# Mutating a minibinder against a DUF427 domain-containing protein

The target was a DUF427 domain-containing protein, possibly a single domain of it: MQSPQPIPPKPGQESVWDYPRPPRLEPTQKHIQVICNGVTVADTHRAYRVLETSHPPVYYIPLEDINQTYLLPSPRTTFCEWKGQGRYYTLAIGNVQLPNVAWYYSDPTPAFAAIKNYVAFYAAPMEGCYVDGEKVTPQPGSFYGGWITQDIVGPFKGEPGSWGW

The starting design was a helical minibinder of 87 residues: QTAVEELAEYVGKLAEEFKKKGEKAMKKEAKKLKKELYEFFKNNSIKEIIKFQRAFRDILRKNGKPFTEFLEKYVFDEELIAELFDK

In silico complex, binder last:
């Protein structure tokens, strides 16, 4: 059986292999920032984070803490069996357009109702994404958008050959 | 037998053939699987798609990285990944 070997967490760390499936939704007071093309796109202390086995946390930011003039609707959709149909934004700031770099759930399942229309961002295309001032490392691969900080240990789904995790 | 069960059984058989024949000998089967996956997602409900996603993940887990990497190389594209895997 090809189970990954979880990295044992040190004090103050979380292992993504201790996260549940189905995923857990929890609020956070951590300072979440998204910076792109020299401007602050999002800045909040009122995010939620979603914790799921093998995934670094995904932070969902309330729309009121995002500069919505930068968000363009996109026709792309994806599906989460736990949260529902995911919808996407293109980020447009001046001459820079980044397609499909943020997503949200307009009609989430009851368990995820608290994050209705909250927005999550892929970190890789951004100038920087930050959790309590720490610059995030993007989850490996291009499909999942979890945010890795020093207090989160893997291995993380998204590396080659990990689709069955 | 449901469409979910039929497709999952087919993928399982391909995993077994992959172990015996290897990557090079399985390229035609990969192209066929890609077509079958598109047809399945076009013709089946979200509820059925979720059931298949779970079965498919279990097949990948049981058959390890080499088969998963083979599918990544010859079958998966961006559109299929969005259908095959829970976001």
């Amino acid at each position: 059986m090809q189970s990954p070997q979880p990295i044992p967490p040190k004090p103050g760390q979380e292992s993504v292999w201790d996260y549940p499936r189905p995923p857990r939704l929890e609020p956070t007071q951590k300072h979440i920032q998204v910076i792109c093309n020299g401007v602050t796109v999002a800045d909040t202390h009122r995010a939620y984070r979603v914790l799921e086995t093998s995934h670094p946390p995904v932070y969902y930011i309330p729309l009121e803490d995002i500069n919505q003039t930068y968000l363009l609707p996109s026709p792309r959709t994806t599906f989460c069996e736990w949260k529902g149909q995911g919808r996407y934004y293109t980020l447009a700031i001046g001459n820079v357009q980044l397609p499909n770099v943020a997503w949200y759930y307009s009609d989430p399942t009851p368990a995820f109702a608290a994050i209705k229309n909250y927005v999550a961002f892929y970190a890789a295309p951004m100038e920087g994404c930050y959790v309590d001032g720490e610059k995030v490392t993007p989850q490996p691969g291009s499909f999942y958008g979890g945010w890795i900080t020093q207090d989160i240990v893997g291995p993380f789904k998204g590396e080659p050959g990990s689709w069955g995790w | 037998q449901t469409a979910v069960e039929e497709l999952a059984e087919y993928v399982g058989k391909l995993a077994e053939e992959f172990k015996k024949k290897g990557e090079k000998a399985m390229k035609k089967e990969a192209k066929k699987l890609k077509k079958e996956l598109y047809e399945f997602f076009k013709n089946n409900s979200i509820k059925e798609i979720i059931k298949f996603q779970r079965a498919f993940r279990d097949i990948l887990r049981k058959n390890g990285k080499p088969f998963t990497e083979f599918l990544e190389k010859y079958v998966f594209d961006e559109e299929l990944i969005a259908e095959l895997f829970d976001k």

The site was made mostly of target loops. In one part, target Gly161, Trp163 and Gly164 met binder helices 3 and 4, and the tryptophan was surrounded by binder Leu60, Thr68, Glu72, Phe76, Ile81 and Phe85. In the other, a target strand bearing Phe79 and Cys80, followed by Glu81, met helix 3 and the binder's C-terminal tail. The tail also reached several target aromatics, including Phe143 and Tyr144.

All structures and outcomes described here were computed, not measured. Each variant was made from, and compared with, the best design so far, called the template. Mutations always refer to the binder.

## M26G + A82I

Binder Met26, in helix 2, had no consistent contact with the target, while Ala82, in helix 5, grazed target Arg76, Thr78 and Phe143. The variant came out ahead in the prediction and became the template. Gly26 remained off the interface, and Ile82 added only a faint contact with target Thr77. These contacts hardly explain the gain, and neither mutation can be credited alone.

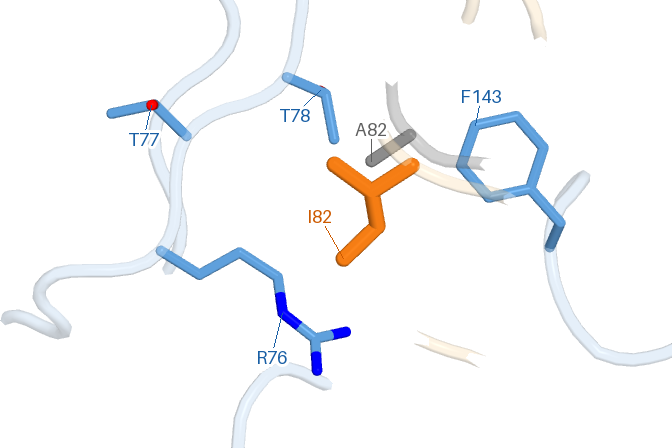
A82I beside target Arg76, Thr77, Thr78 and Phe143, with the old side chain gray, the new one orange and target residues blue. The close-ups each come from a single predicted structure, whose polar contacts are dashed; the text counts only contacts that most of the models share.

## E78Y + D86W

Binder Glu78, in helix 5, had no regular partner. Asp86, in the tail, lay against target Cys80 and the similarly charged Glu81, and hydrogen-bonded to the Glu81 backbone and, through its own backbone, to target Tyr144. The pair was predicted to be deleterious and was dropped.

Tyr78 gained a hydrogen bond to target Arg76, and binder Arg57 a salt bridge to target Glu81. Trp86 rested on target Phe79 and Cys80 but made neither of the aspartate's hydrogen bonds, a loss that may have outweighed the additions.

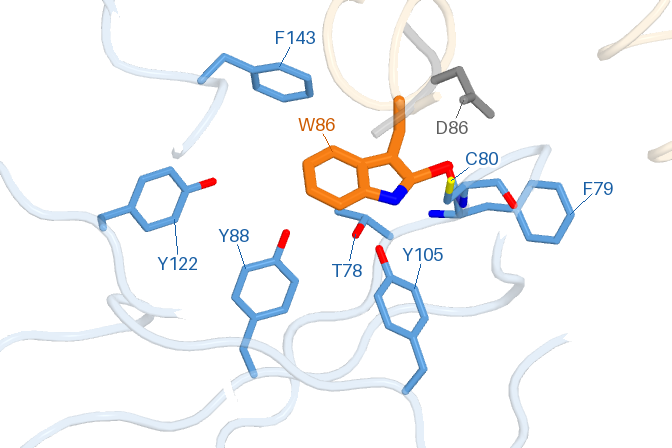
D86W with nearby target residues including Thr78, Phe79 and Cys80.

## L60A + D86M

Binder Leu60, in helix 3, sat against target Trp163 and Gly164, while Asp86 linked the tail to target Glu81 and Tyr144. This variant was far inferior by the score and was discarded. It could not be placed reliably on the target, so its contacts are unknown. Less nonpolar cover for the tryptophan and the loss of a polar tail side chain are both plausible causes.

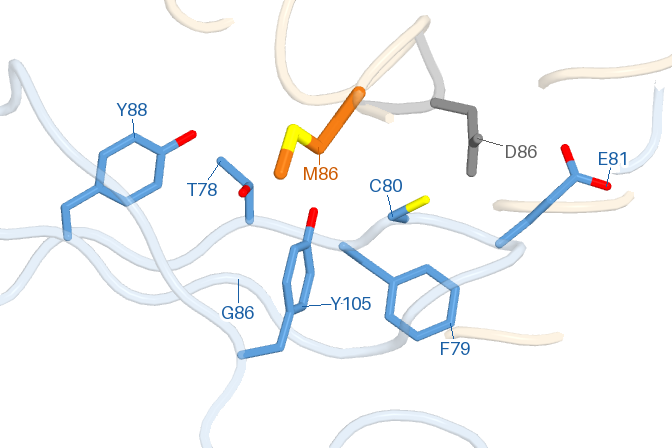
D86M among target residues including Phe79, Cys80, Glu81 and Tyr88.

## E69K + E78M

In the template, binder Glu69 in helix 4 touched target Gly161, and Glu78 made no lasting contact. The variant fell far behind in the prediction, leaving the template unchanged. No dependable binding geometry emerged. The mutations removed two negative charges and added a positive one, which may have upset the electrostatics, though no contacts confirm this.

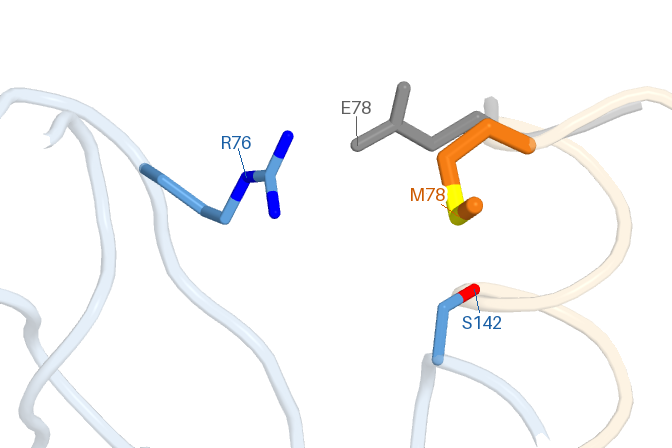
E78M near target Arg76 and Ser142, with the variant overlaid on the template's pose.

## I81W + K87R

Binder Ile81, in helix 5, bridged target Phe143 and Trp163. The terminal Lys87 lay along target Thr78, Phe143 and Tyr144, hydrogen-bonded to target Tyr88 and Tyr122, and paired backbones with target Phe79. Together the mutations were expected to hurt greatly, and neither was kept. The binder's position became uncertain. Both replacements are larger than the originals, so either might have crowded its aromatic surroundings.

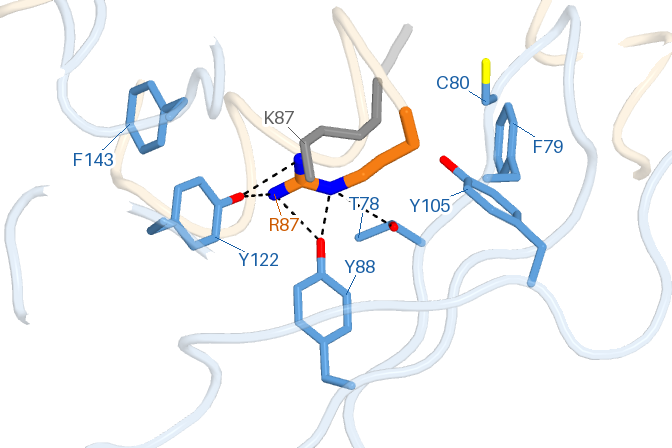
K87R with target residues including Tyr88, Tyr122 and Phe143.

## F76M + I81W

Binder Phe76, in the loop before helix 5, contacted target Trp163, as did Ile81, which also met target Phe143. The modelled interaction got much weaker, and the template stayed. The complex again had no well-defined arrangement. Two large setbacks sharing I81W suggest that tryptophan was too bulky there, but it was never tested alone.

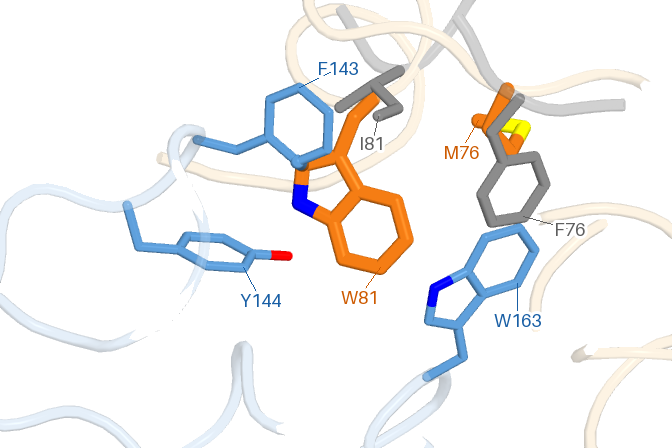
I81W and F76M beside target Phe143, Tyr144 and Trp163.

## I50M + F85Y

Binder Ile50, in helix 3, leaned on target Phe79, and Phe85, in the tail, on target Trp163. The prediction put this variant far behind, and it was set aside. With no trustworthy placement, the reason is a guess: methionine is more flexible than isoleucine, and tyrosine adds a hydroxyl that is costly to bury without a partner.

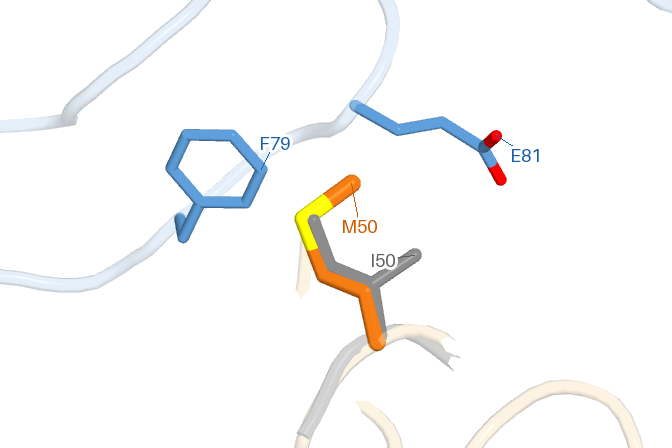
I50M near target Phe79 and Glu81, with the variant overlaid on the template's pose.

## R57F

Binder Arg57, in helix 3, touched target Gly164 and lay near the positive charges of target Arg21 and Lys157. The mutation was predicted to be strongly deleterious and was not retained. The model found no convincing bound position. Removing a charge from among like charges might seem helpful, but this polar patch may need a flexible, water-compatible side chain more than relief from repulsion.

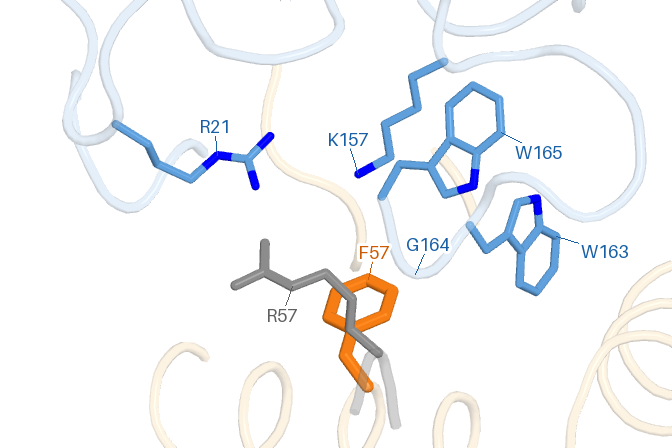
R57F with target Arg21, Lys157, Trp163, Gly164 and Trp165.

## F85I + D86G

These tail neighbors served different parts of the site: binder Phe85 met target Trp163, and Asp86 met target Cys80, Glu81 and Tyr144. The variant was inferior by the score, so the template stood. Its placement was too uncertain to read contacts from. Isoleucine offers less surface than an aromatic ring, and glycine frees the backbone, so the tail may have loosened.

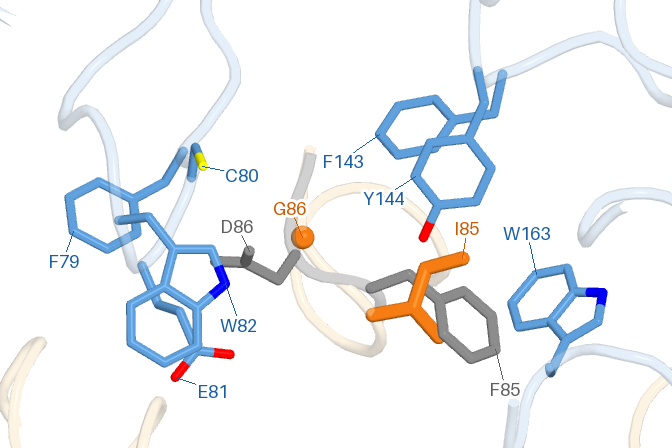
D86G and F85I with target residues including Cys80, Glu81, Tyr144 and Trp163.

## E69L + I82A

Binder Glu69 lay against target Gly161, while Ile82 only brushed target Arg76, Thr77, Thr78 and Phe143. The modelled interaction got stronger, and this variant became the template.

Leu69 covered target Pro160 as well as Gly161, and the restored Ala82 kept light contact with target Arg76 and Phe143. Leucine plausibly suits the nonpolar proline ring better than a carboxylate does, although the two mutations were not separated. Isoleucine at binder position 82 was evidently dispensable in this setting.

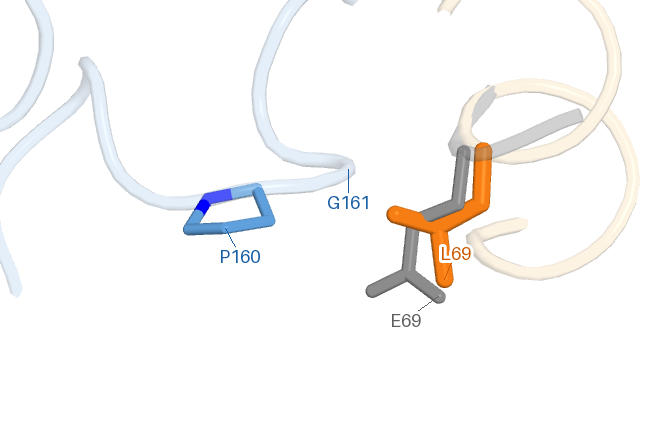
E69L beside target Pro160 and Gly161.

## R54N + D86R

Binder Arg54, in helix 3, formed a salt bridge with target Glu81, whose backbone was hydrogen-bonded to binder Asp86. The combination was expected to hurt and was not carried forward.

Asn54 had no stable contact. Arg86 took over the salt bridge and kept the backbone link to target Tyr144, but lost the bond to the Glu81 backbone, and binder Lys87 slipped off Tyr144. Moving the charge pair to the tail apparently did not repay those losses.

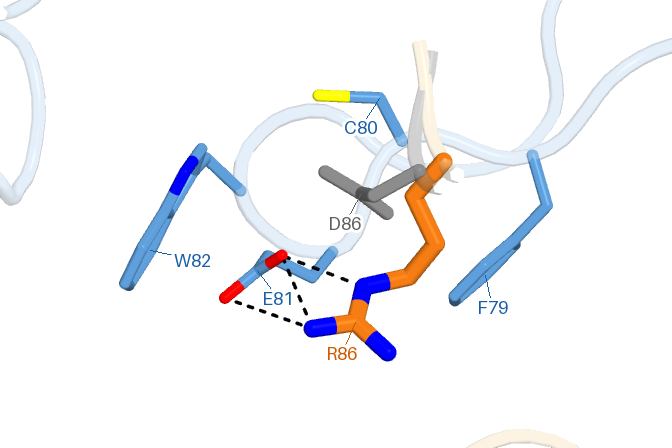
D86R with target Phe79, Cys80, Glu81 and Trp82.

## R57K + L69E

Binder Arg57 rested against target Gly164, and Leu69 against target Pro160 and Gly161. This variant came out behind in the prediction and was dropped.

Lys57 kept the Gly164 contact and hydrogen-bonded to the backbone of target Trp165, but sat near the positive target Arg21 and Lys157. Glu69 only skimmed the surface that leucine had covered. That fits a preference for leucine at position 69, though repulsion at Lys57 may also have contributed.

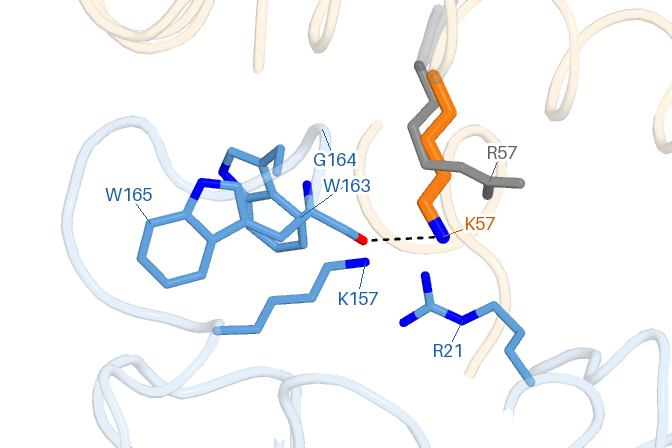
R57K with target Arg21, Lys157, Trp163, Gly164 and Trp165.

## Q53R

Binder Gln53, in helix 3, had no persistent contact with the target. Its replacement was predicted to be highly beneficial, and the variant became the template.

Arg53 hydrogen-bonded to the backbone of target Phe79. Binder Lys87 gave up its own backbone bond to Phe79 and its contact with target Tyr144, and met target Trp103 instead, while binder Arg61 settled against target Gly164. Arginine's length probably let helix 3 reach a strand that glutamine could not, and the accompanying shifts may account for part of the gain.

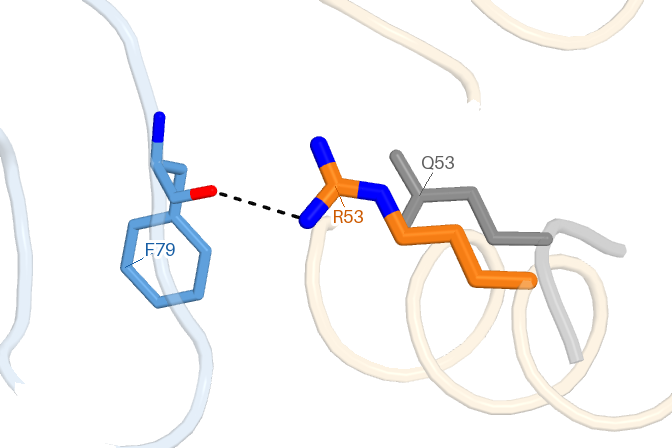
Q53R beside target Phe79.

## L69W

Binder Leu69 spanned target Pro160 and Gly161. With tryptophan there the modelled interaction got weaker, so leucine stayed.

Trp69 retained only Pro160. Binder Lys65 gained a salt bridge to target Glu159 and contact with target Trp165, but binder Arg61 left target Gly164 and lay near the like charge of target Arg21. The larger ring seems to have disturbed the fit along this loop.

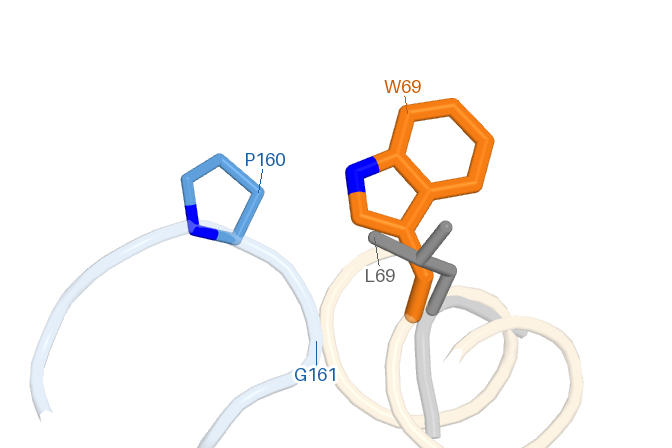
L69W beside target Pro160 and Gly161.

## E72W

Binder Glu72, in helix 4, touched target Pro160 and Trp163 and hydrogen-bonded to the backbone of target Gly161. By the score the variant was far inferior, and it was rejected. Trp72 touched only Pro160. The glutamate probably did two jobs, holding the loop's backbone with its carboxylate while flanking Trp163, and the bulky indole replaced neither.

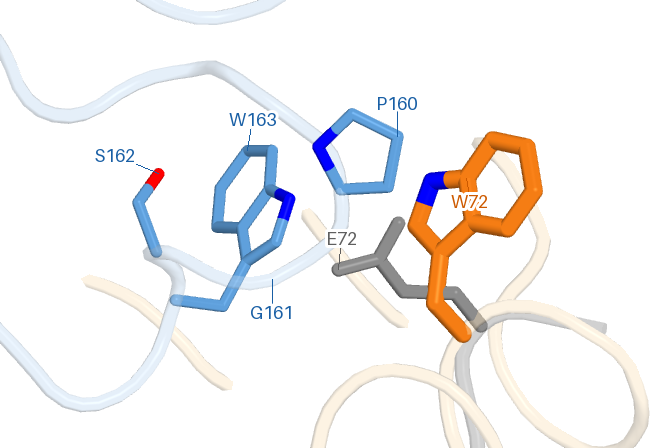
E72W with target Pro160, Gly161, Ser162 and Trp163.

## R53F + K62W

Binder Arg53 bonded to the backbone of target Phe79, while Lys62, also in helix 3, made glancing contact with target Met1. The pair was expected to hurt severely, and the template was kept. No reliable complex was obtained. A phenylalanine side chain cannot donate arginine's hydrogen bond, which is a likely cause, but an effect of Trp62 cannot be excluded.

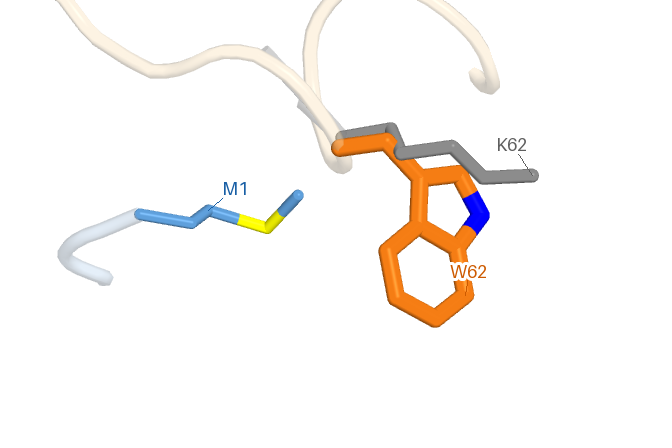
K62W near target Met1, with the variant overlaid on the template's pose.

## F76L + D86P

Binder Phe76 bordered target Trp163, and Asp86 touched target Cys80 while hydrogen-bonding to target Glu81 and Tyr144. The prediction placed the variant behind the template, which was retained.

Leu76 still reached Trp163, and Pro86 kept the Cys80 contact and the backbone bond to Tyr144. The bond to the Glu81 backbone disappeared, however, and binder Arg57 came near the positive target Lys157. The missing bond or the smaller side chain at position 76 could explain the decline.

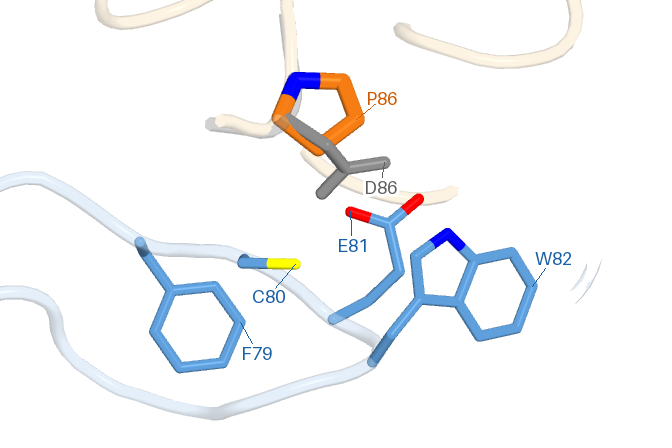
D86P with target Phe79, Cys80, Glu81 and Trp82.

## L60K

Binder Leu60 lay against both target Trp163 and Gly164. Lysine was predicted to be strongly deleterious and was not adopted. It kept Gly164 but lost Trp163, and binder Arg57 and Arg61 both lost their contact with Gly164. Together with the earlier variant containing L60A, this suggests that the position needs a substantial nonpolar side chain to seat helix 3 against the tryptophan.

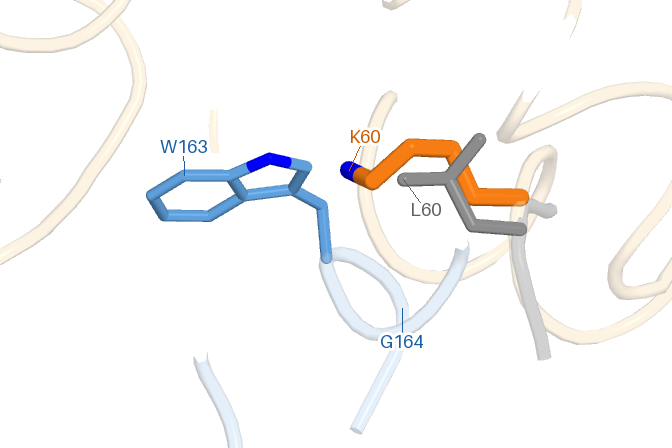
L60K beside target Trp163 and Gly164.

## The final design

The best design was the template established by Q53R: QTAVEELAEYVGKLAEEFKKKGEKAGKKEAKKLKKELYEFFKNNSIKEIIKFRRAFRDILRKNGKPFTLFLEKYVFDEELIAELFDK

It differed from the start by M26G + Q53R + E69L, since position 82 had returned to alanine. It came out far ahead of the starting design in the prediction, and its interface was modelled with confidence.

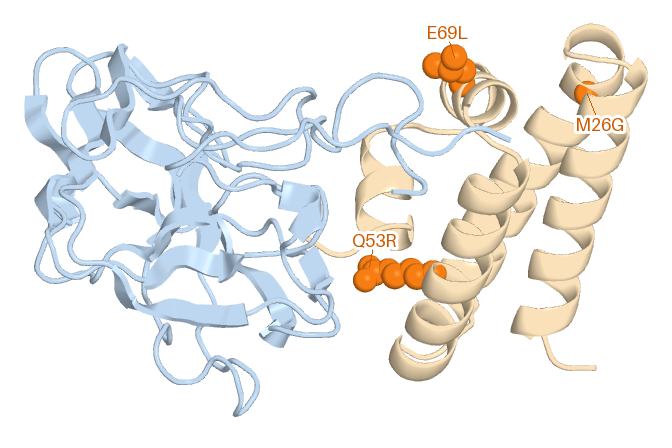
The whole final complex, with the target pale blue, the binder pale orange and side chains that differ from the start as orange spheres.

## What this target wants from a binder

The predictions favor a nonpolar enclosure for target Trp163, built from binder Leu60, Phe76, Ile81 and Phe85. The evidence is firmest for Leu60, because the others changed only in pairs. Along the same target loop, they favor a medium-sized hydrophobic residue at binder position 69 against Pro160 and Gly161, a hydrogen-bond acceptor such as glutamate at 72 for the Gly161 backbone, and arginine at 57 beside Gly164.

Around target Phe79, they favor a long hydrogen-bond donor at binder position 53, where arginine gave the clearest gain. The best design also kept binder Ile46 and Ile50 against that phenylalanine, Arg54 paired with target Glu81, and Lys87 bonded to target Tyr88 and Tyr122. Binder Asp86 appears worth keeping despite the nearby negative charge: every variant that replaced it fell behind, although each carried a second mutation.

The predictions argue against putting a charge at binder position 60, trading hydrogen bonds to the target's backbone for bulk, and adding large aromatics at 57, 69, 72 and probably 81. On this aromatic-rich site, they favor side chains that fit closely and reach the exposed backbone.